A tryptophan sits on a helix of our target, a bacterial HNH endonuclease, offering its broad ring to a binder. Nearby runs a loop rich in alanine and glutamine. Our starting binder, a 125-residue nanobody, reaches both.

Target: MEAALQRRVWRRADGRCEYCHLPQAGSQAAFEIDHIVARHHHGRTVPGNLALSCAVCNGYKGPNLTGRDPRSGKITPLFHPRRHKWSYHFRYEGGTRIGRTVIGRTTVGVLRINHP

Starting nanobody: QVQLVESGGGVVQPGRSLRLSCAASGSISSLYLIGWYRQAPGKQRELVASIHVKFDVPNYADSVKGRFTISRDNSKNTMYLQMNSLKPEDTAVYYCYAQKLISSSGRYPLVDNYWGQGTQVTVSS

Co-folded model of the target and the binder:
Amino acid sequence: MEAALQRRVWRRADGRCEYCHLPQAGSQAAFEIDHIVARHHHGRTVPGNLALSCAVCNGYKGPNLTGRDPRSGKITPLFHPRRHKWSYHFRYEGGTRIGRTVIGRTTVGVLRINHP
Amino acid sequence: QVQLVESGGGVVQPGRSLRLSCAASGSISSLYLIGWYRQAPGKQRELVASIHVKFDVPNYADSVKGRFTISRDNSKNTMYLQMNSLKPEDTAVYYCYAQKLISSSGRYPLVDNYWGQGTQVTVSS
């Protein structure tokens, strides 16, 4: 991945995981640039398919694009950092990220966002 | 190990400026992330500003954007925080902070976190 593209992704993310908004500063692991549609699923290396991700979100997301909403049981898309607005799907309650929508709840569950 | 020593704190009136310095014991150009945190009495330590060293990408807490500037001088192994238009709510102990990548056989490179001792900044009339 070209250095200019990596700089663009880091600048765009404002030092935070784009799935859970955890800041890189203070973390025990380096954040990674994630392919939102995994390369295994033929996701391209382009700005529209890239997001900065903490180790936890990246690990639990893997190649997944959907999960089950814990409330309804419906198969639901995961939050997409390039297509969805974070504040529409999530809110803070102290340090806890709360899913506000089916996408938000599904994403919190699949990515283990609030896992201790 | 990386040692970090802050200086430049003090008491100032609202609207004035201060510049904090942080000297590192090793090359700051080899670090992963450098930055500043602060902790006000009764509050949790919060990020103020940081730089991704490799890409030279700064980021700022919303409360300081447009007023504070993080910078560095690699030849002096020193980072700086220029604090303009200071407000009483900026009163805190300011900590220099760094991350260094460490060797890992895992999927994710691990980092070591390093903290300075802190320098007091007080903004009051």

Every structure and outcome here comes from computational prediction, so real binding may differ.

At the start, the nanobody's CDR2 loop covers target Trp10, CDR1 lies against target Gln24, and CDR3 pairs with the backbone of target Gln28 and Ala30. Numbering is sequential along each chain, without an antibody scheme, and residues belong to the nanobody unless marked as the target's. Each variant is built on the best design so far, the parent, and compared with it.

## Variant 1: positions 33 and 55

Q: What do Leu33→Ile and Phe55→Asp together do to predicted affinity?

A: They reduce it sharply, so neither is kept. In the parent, Leu33 rests against target Gln24 and Ala25, and Phe55 against target Gln6, Arg7 and Trp10. The variant cannot be placed reliably, leaving no new contacts to read. Burying a charge beside the tryptophan may be costly, but either mutation could be responsible.

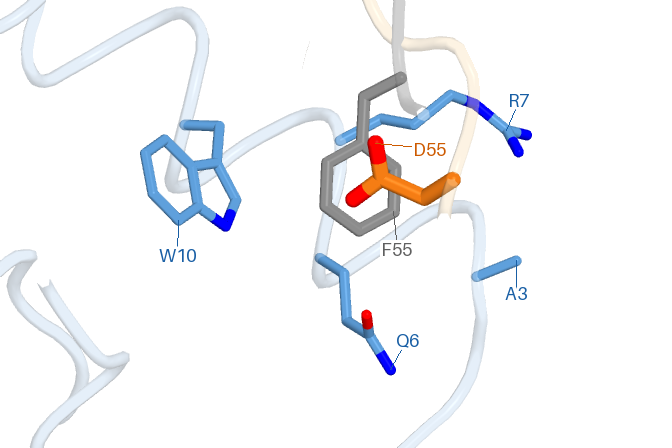
Phe55→Asp, with the old side chain in gray, the new one in orange, and target Ala3, Gln6, Arg7 and Trp10 in blue. Dashes in these pictures mark polar contacts in a single prediction; some don't hold up in repeat predictions, and the text doesn't count them.

## Variant 2: position 109

Q: Can I order Pro109→Thr without losing predicted binding?

A: Yes, binding is expected to improve, and this becomes the parent. Threonine keeps proline's backbone hydrogen bond with target Ala30, though it loses the packing there. The contacts don't explain the gain; perhaps the backbone settles more easily without proline's ring.

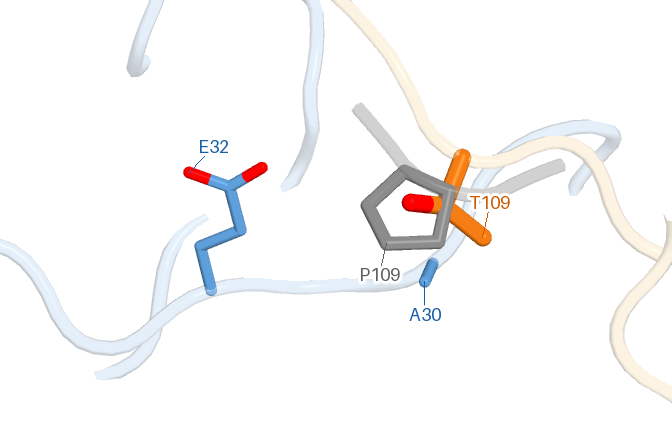
Pro109→Thr beside target Ala30 and Glu32.

## Variant 3: position 55

Q: Should I prioritize Phe55→Ser?

A: There's no particular reason to: predicted binding is about the same, and the parent stays. Serine still meets target Arg7 and Trp10 but misses Gln6. Tyr32 also slips off target Trp10, and Asn113 off target Gly26. An aromatic ring at 55 appears dispensable.

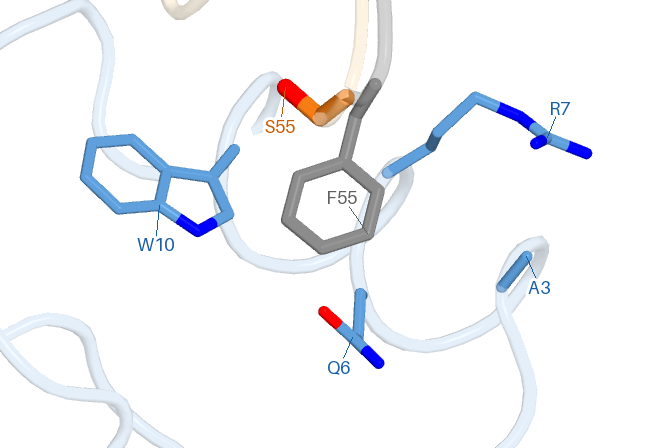
Phe55→Ser with target Ala3, Gln6, Arg7 and Trp10.

## Variant 4: position 110

Q: What's the verdict on Leu110→Arg?

A: Neutral. Modelled binding hardly moves, so leucine remains. Both side chains only graze target Gln28 and Ala29, which probably leaves arginine's charge in water, where it neither helps nor hurts.

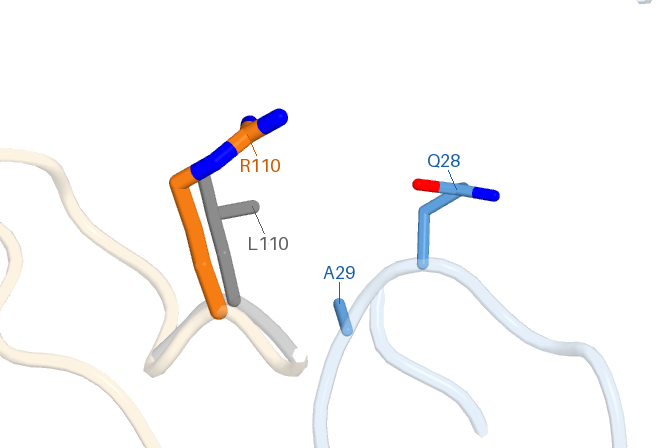
Leu110→Arg near target Gln28 and Ala29.

## Variant 5: position 107

Q: What does Arg107→Glu do to computed affinity?

A: It reduces it, and arginine stays. Arg107 brushes target Asn58 and Gly59, whereas glutamate lightly touches target Glu32. Two negative charges near each other may repel, although the contact is slim evidence. Elsewhere, Phe55 picks up target Ala3.

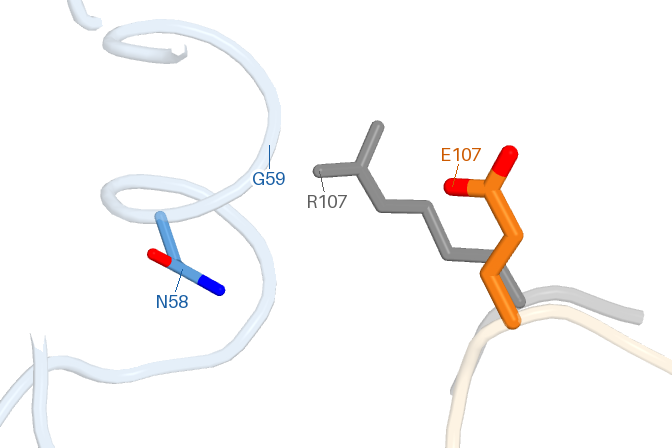
Arg107→Glu alongside target Asn58 and Gly59.

## Variant 6: positions 32 and 97

Q: Is it safe to order Tyr32→Thr with Tyr97→Phe?

A: No, predicted binding drops steeply, and both are discarded. Tyr32 lies against target Trp10 and Ala30 and hydrogen-bonds to target Gln24 and the backbone of target Phe31. The much shorter threonine only skims that glutamine. At 97, phenylalanine keeps the contact with target Ala25 but, lacking a hydroxyl, loses the hydrogen bond to target Gly26's backbone. More is lost at 32, though this pair cannot separate the effects.

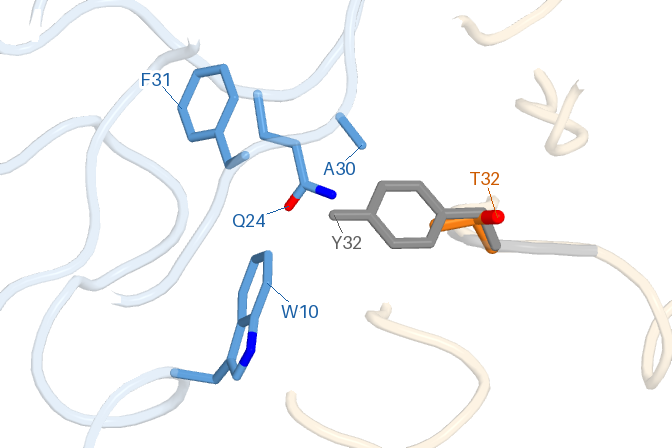
Tyr32→Thr among target Trp10, Gln24, Ala30 and Phe31.

## Variant 7: position 55

Q: Does Phe55→Trp deserve priority?

A: Not especially: computed binding is essentially unchanged, so the parent stands. Tryptophan keeps the contacts with target Gln6, Arg7 and Trp10, reaches target Ala3, and adds a hydrogen bond from its backbone to target Arg7. Covering more of this helix seems to bring little.

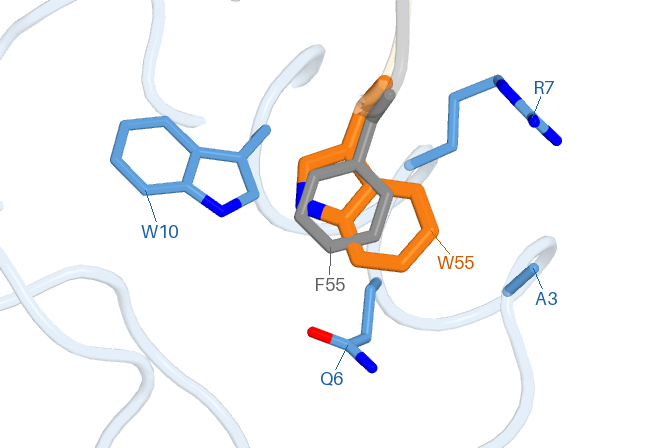
Phe55→Trp against target Ala3, Gln6, Arg7 and Trp10.

## Variant 8: position 55

Q: What's the verdict on Phe55→Asp alone?

A: Unfavorable, with weaker predicted binding, so phenylalanine stays. Aspartate touches target Arg7 but loses target Gln6 and Trp10. Since little serine is tolerated, the charge or the lost tryptophan contact is a likelier cause than size. The steeper fall in variant 1 hints that Leu33→Ile also hurts, although the parents differ.

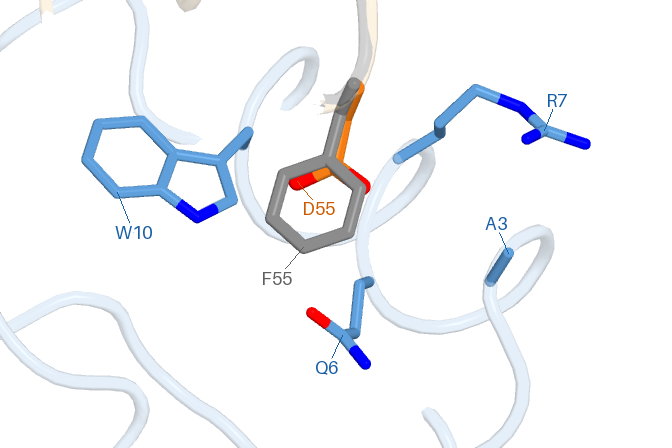
Phe55→Asp next to target Ala3, Gln6, Arg7 and Trp10.

## Variant 9: position 111

Q: How does Val111→Leu affect predicted affinity?

A: It raises it, and leucine joins Thr109 in the new parent. Both valine and leucine pair backbones with target Gln28 and nestle against target Gln28, Ala29 and Ala30. Elsewhere, Tyr32 loses its packing with target Trp10, and Asn113 with target Gly26. No new contact accounts for the gain, but the longer side chain may fill the same space more snugly.

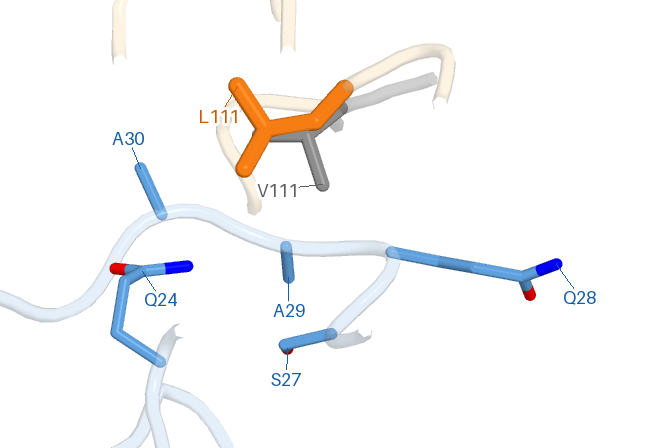
Val111→Leu with target Gln24, Ser27, Gln28, Ala29 and Ala30.

## Variant 10: position 56

Q: Can I order Asp56→Pro without worrying?

A: No, binding is predicted to drop, and aspartate is retained. Asp56 only just reaches target Arg11, and proline makes no lasting contact. Tyr32, however, loses its hydrogen bond to target Gln24. Proline restricts the backbone, so it may reshape CDR2 and disturb neighboring CDR1.

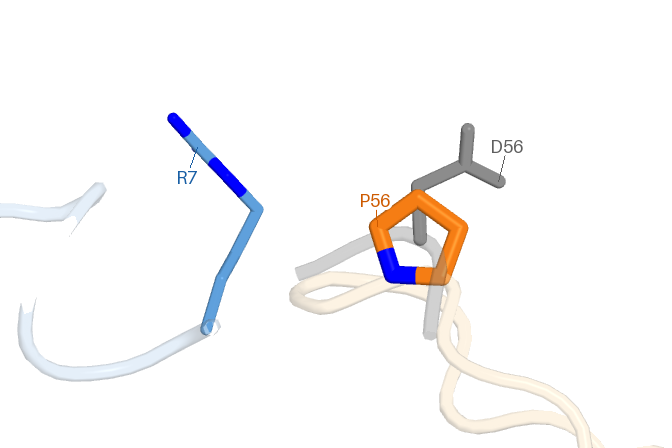
Asp56→Pro near target Arg7.

## Variant 11: position 111

Q: Should Leu111→Phe be high on my list?

A: No, deprioritize it: modelled binding falls a long way, and leucine stays. Leucine fits against target Gln28, Ala29 and Ala30, while the phenylalanine variant has no trustworthy bound arrangement. A rigid ring may be too bulky here, prying apart the backbone pairing with target Gln28.

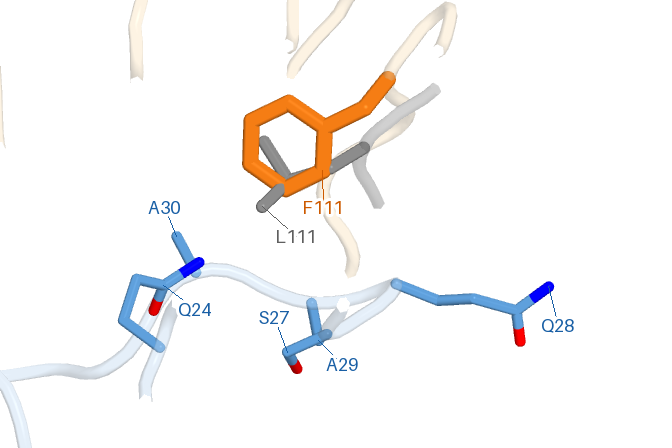
Leu111→Phe beside target Gln24, Ser27, Gln28, Ala29 and Ala30.

## Variant 12: position 109

Q: How does Thr109→Ile fare?

A: It's neutral, with similar predicted binding, so threonine remains. In this parent threonine does pack against target Ala30, and isoleucine preserves both that and the backbone hydrogen bond. Asn113 regains target Gly26. Threonine's hydroxyl looks unnecessary, which fits the idea that variant 2 benefits from removing proline.

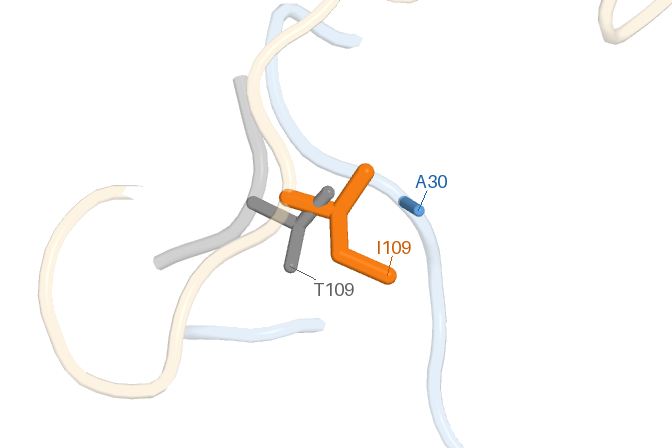
Thr109→Ile next to target Ala30.

## Variant 13: position 111

Q: What does Leu111→Asn do to expected affinity?

A: It lowers it, so the parent keeps leucine. Asparagine holds the backbone pairing with target Gln28 and adds hydrogen bonds to the backbone of target Ser27 and Ala29, while Tyr32 gains one to that of target Phe31. But the packing against target Ala30 disappears. An amide must shed water to form such bonds, so they probably fail to repay the lost hydrophobic fit.

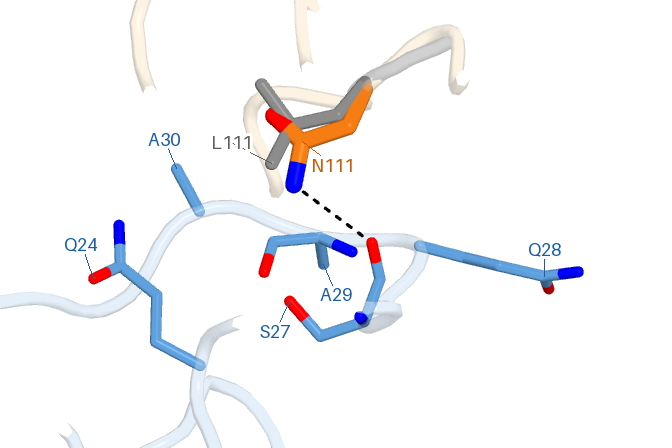
Leu111→Asn among target Gln24, Ser27, Gln28, Ala29 and Ala30.

## Variant 14: positions 55 and 97

Q: Can I safely order Phe55→Val plus Tyr97→Gly?

A: Yes, binding is expected to hold steady, though the parent stays. Valine keeps target Gln6 and Trp10 but loses Arg7, and glycine gives up target Ala25 and Gly26. Meanwhile Tyr32 bonds to target Phe31's backbone, Asn113 meets target Gly26, and Asn59 leaves target Asp14. Unless the mutations offset each other, Tyr97 is dispensable, pointing to Tyr32→Thr as the likelier problem in variant 6.

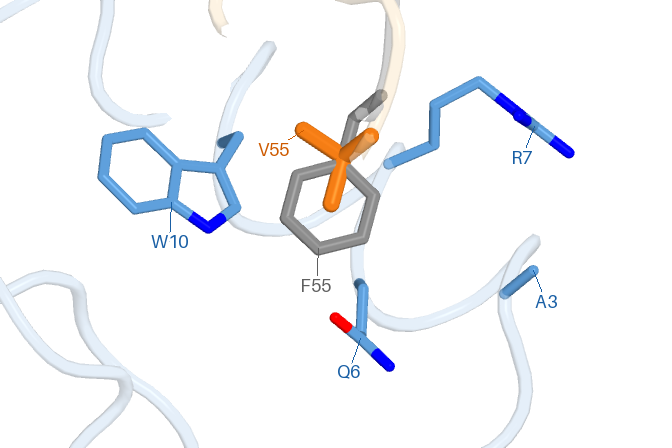
Phe55→Val with target Ala3, Gln6, Arg7 and Trp10.

## Variant 15: position 57

Q: Is Val57→Ile one to prioritize?

A: Not particularly: predicted binding is much the same, and valine stays. Either side chain sits against target Arg7, Trp10 and Arg11. There appears to be room for the extra carbon, but nothing new for it to reach.

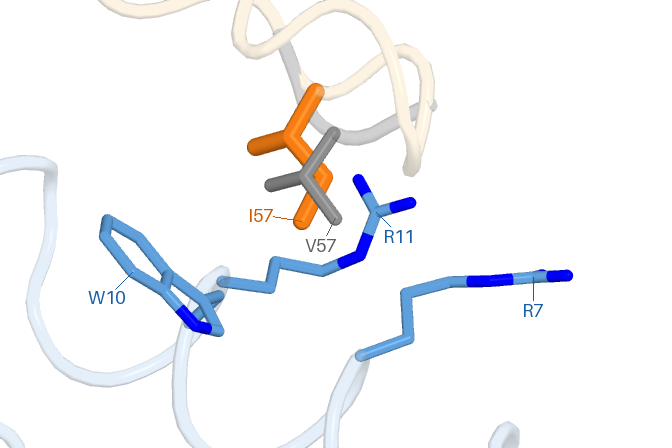
Val57→Ile against target Arg7, Trp10 and Arg11.

## Variant 16: position 59

Q: What's the call on Asn59→Phe?

A: Neutral. Computed binding barely changes, and the mutation isn't kept. The ring retains asparagine's contact with target Asp14 and extends to target Gly15. Tyr32 trades its hydrogen bond to target Gln24 for one to target Phe31's backbone. These shifts may cancel, or simply matter little.

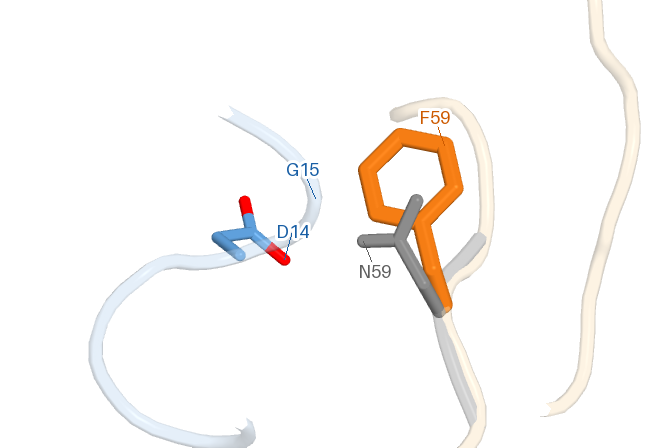
Asn59→Phe beside target Asp14 and Gly15.

## Variant 17: positions 104 and 110

Q: What do Ser104→Gly and Leu110→Met do to predicted affinity?

A: They raise it, and both are carried forward. Where leucine only grazes target Gln28, flexible methionine settles against target Gln28 and Ala29. Position 104 has no stable target contact before or after, although glycine could help CDR3 bend.

Farther away, Leu47 gains target Pro23. Around target Asp14, Val57 makes contact, Asn59 swaps packing for a hydrogen bond to the target backbone, and Lys65 loses its salt bridge. Methionine offers the more direct explanation, but neither mutation is tested alone.

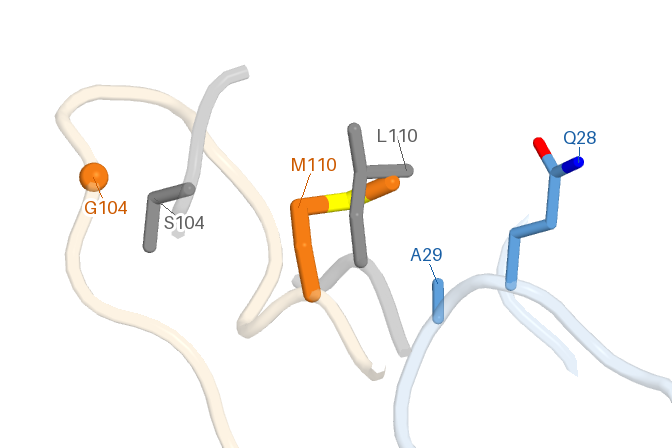
Leu110→Met and Ser104→Gly, with target Gln28 and Ala29.

## What this target wants

The best design overall is variant 17, carrying Ser104→Gly, Pro109→Thr, Leu110→Met and Val111→Leu. It is predicted to bind far better than the starting nanobody, and its interface is modelled with confidence.

Final nanobody: QVQLVESGGGVVQPGRSLRLSCAASGSISSLYLIGWYRQAPGKQRELVASIHVKFDVPNYADSVKGRFTISRDNSKNTMYLQMNSLKPEDTAVYYCYAQKLISGSGRYTMLDNYWGQGTQVTVSS

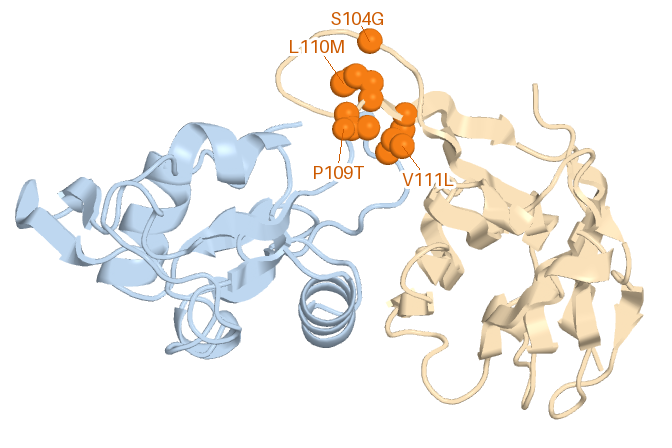
The final complex, with the target in pale blue, the nanobody in pale orange, and side chains that differ from the start as orange spheres.

The predictions favor a CDR3 that lies closely along the target loop, with positions 109 and 111 pairing backbones with target Ala30 and Gln28. Position 111 wants a medium, aliphatic side chain: leucine beats valine, polar asparagine and bulky phenylalanine. Threonine beats proline at 109, and isoleucine serves about equally. Methionine at 110 and glycine at 104 are favored as a pair.

In CDR1, Tyr32 and Leu33 are worth keeping against target Gln24, though that evidence comes from double mutations. Over target Trp10, position 55 accepts uncharged side chains from serine to tryptophan, and 57 takes valine or isoleucine.

The predictions argue against aspartate at 55, proline at 56 and glutamate at 107, where the final design's arginine forms a salt bridge with target Glu32. They also give little reason to chase extra contacts on the tryptophan's helix, since every modelled gain here comes from mutating CDR3.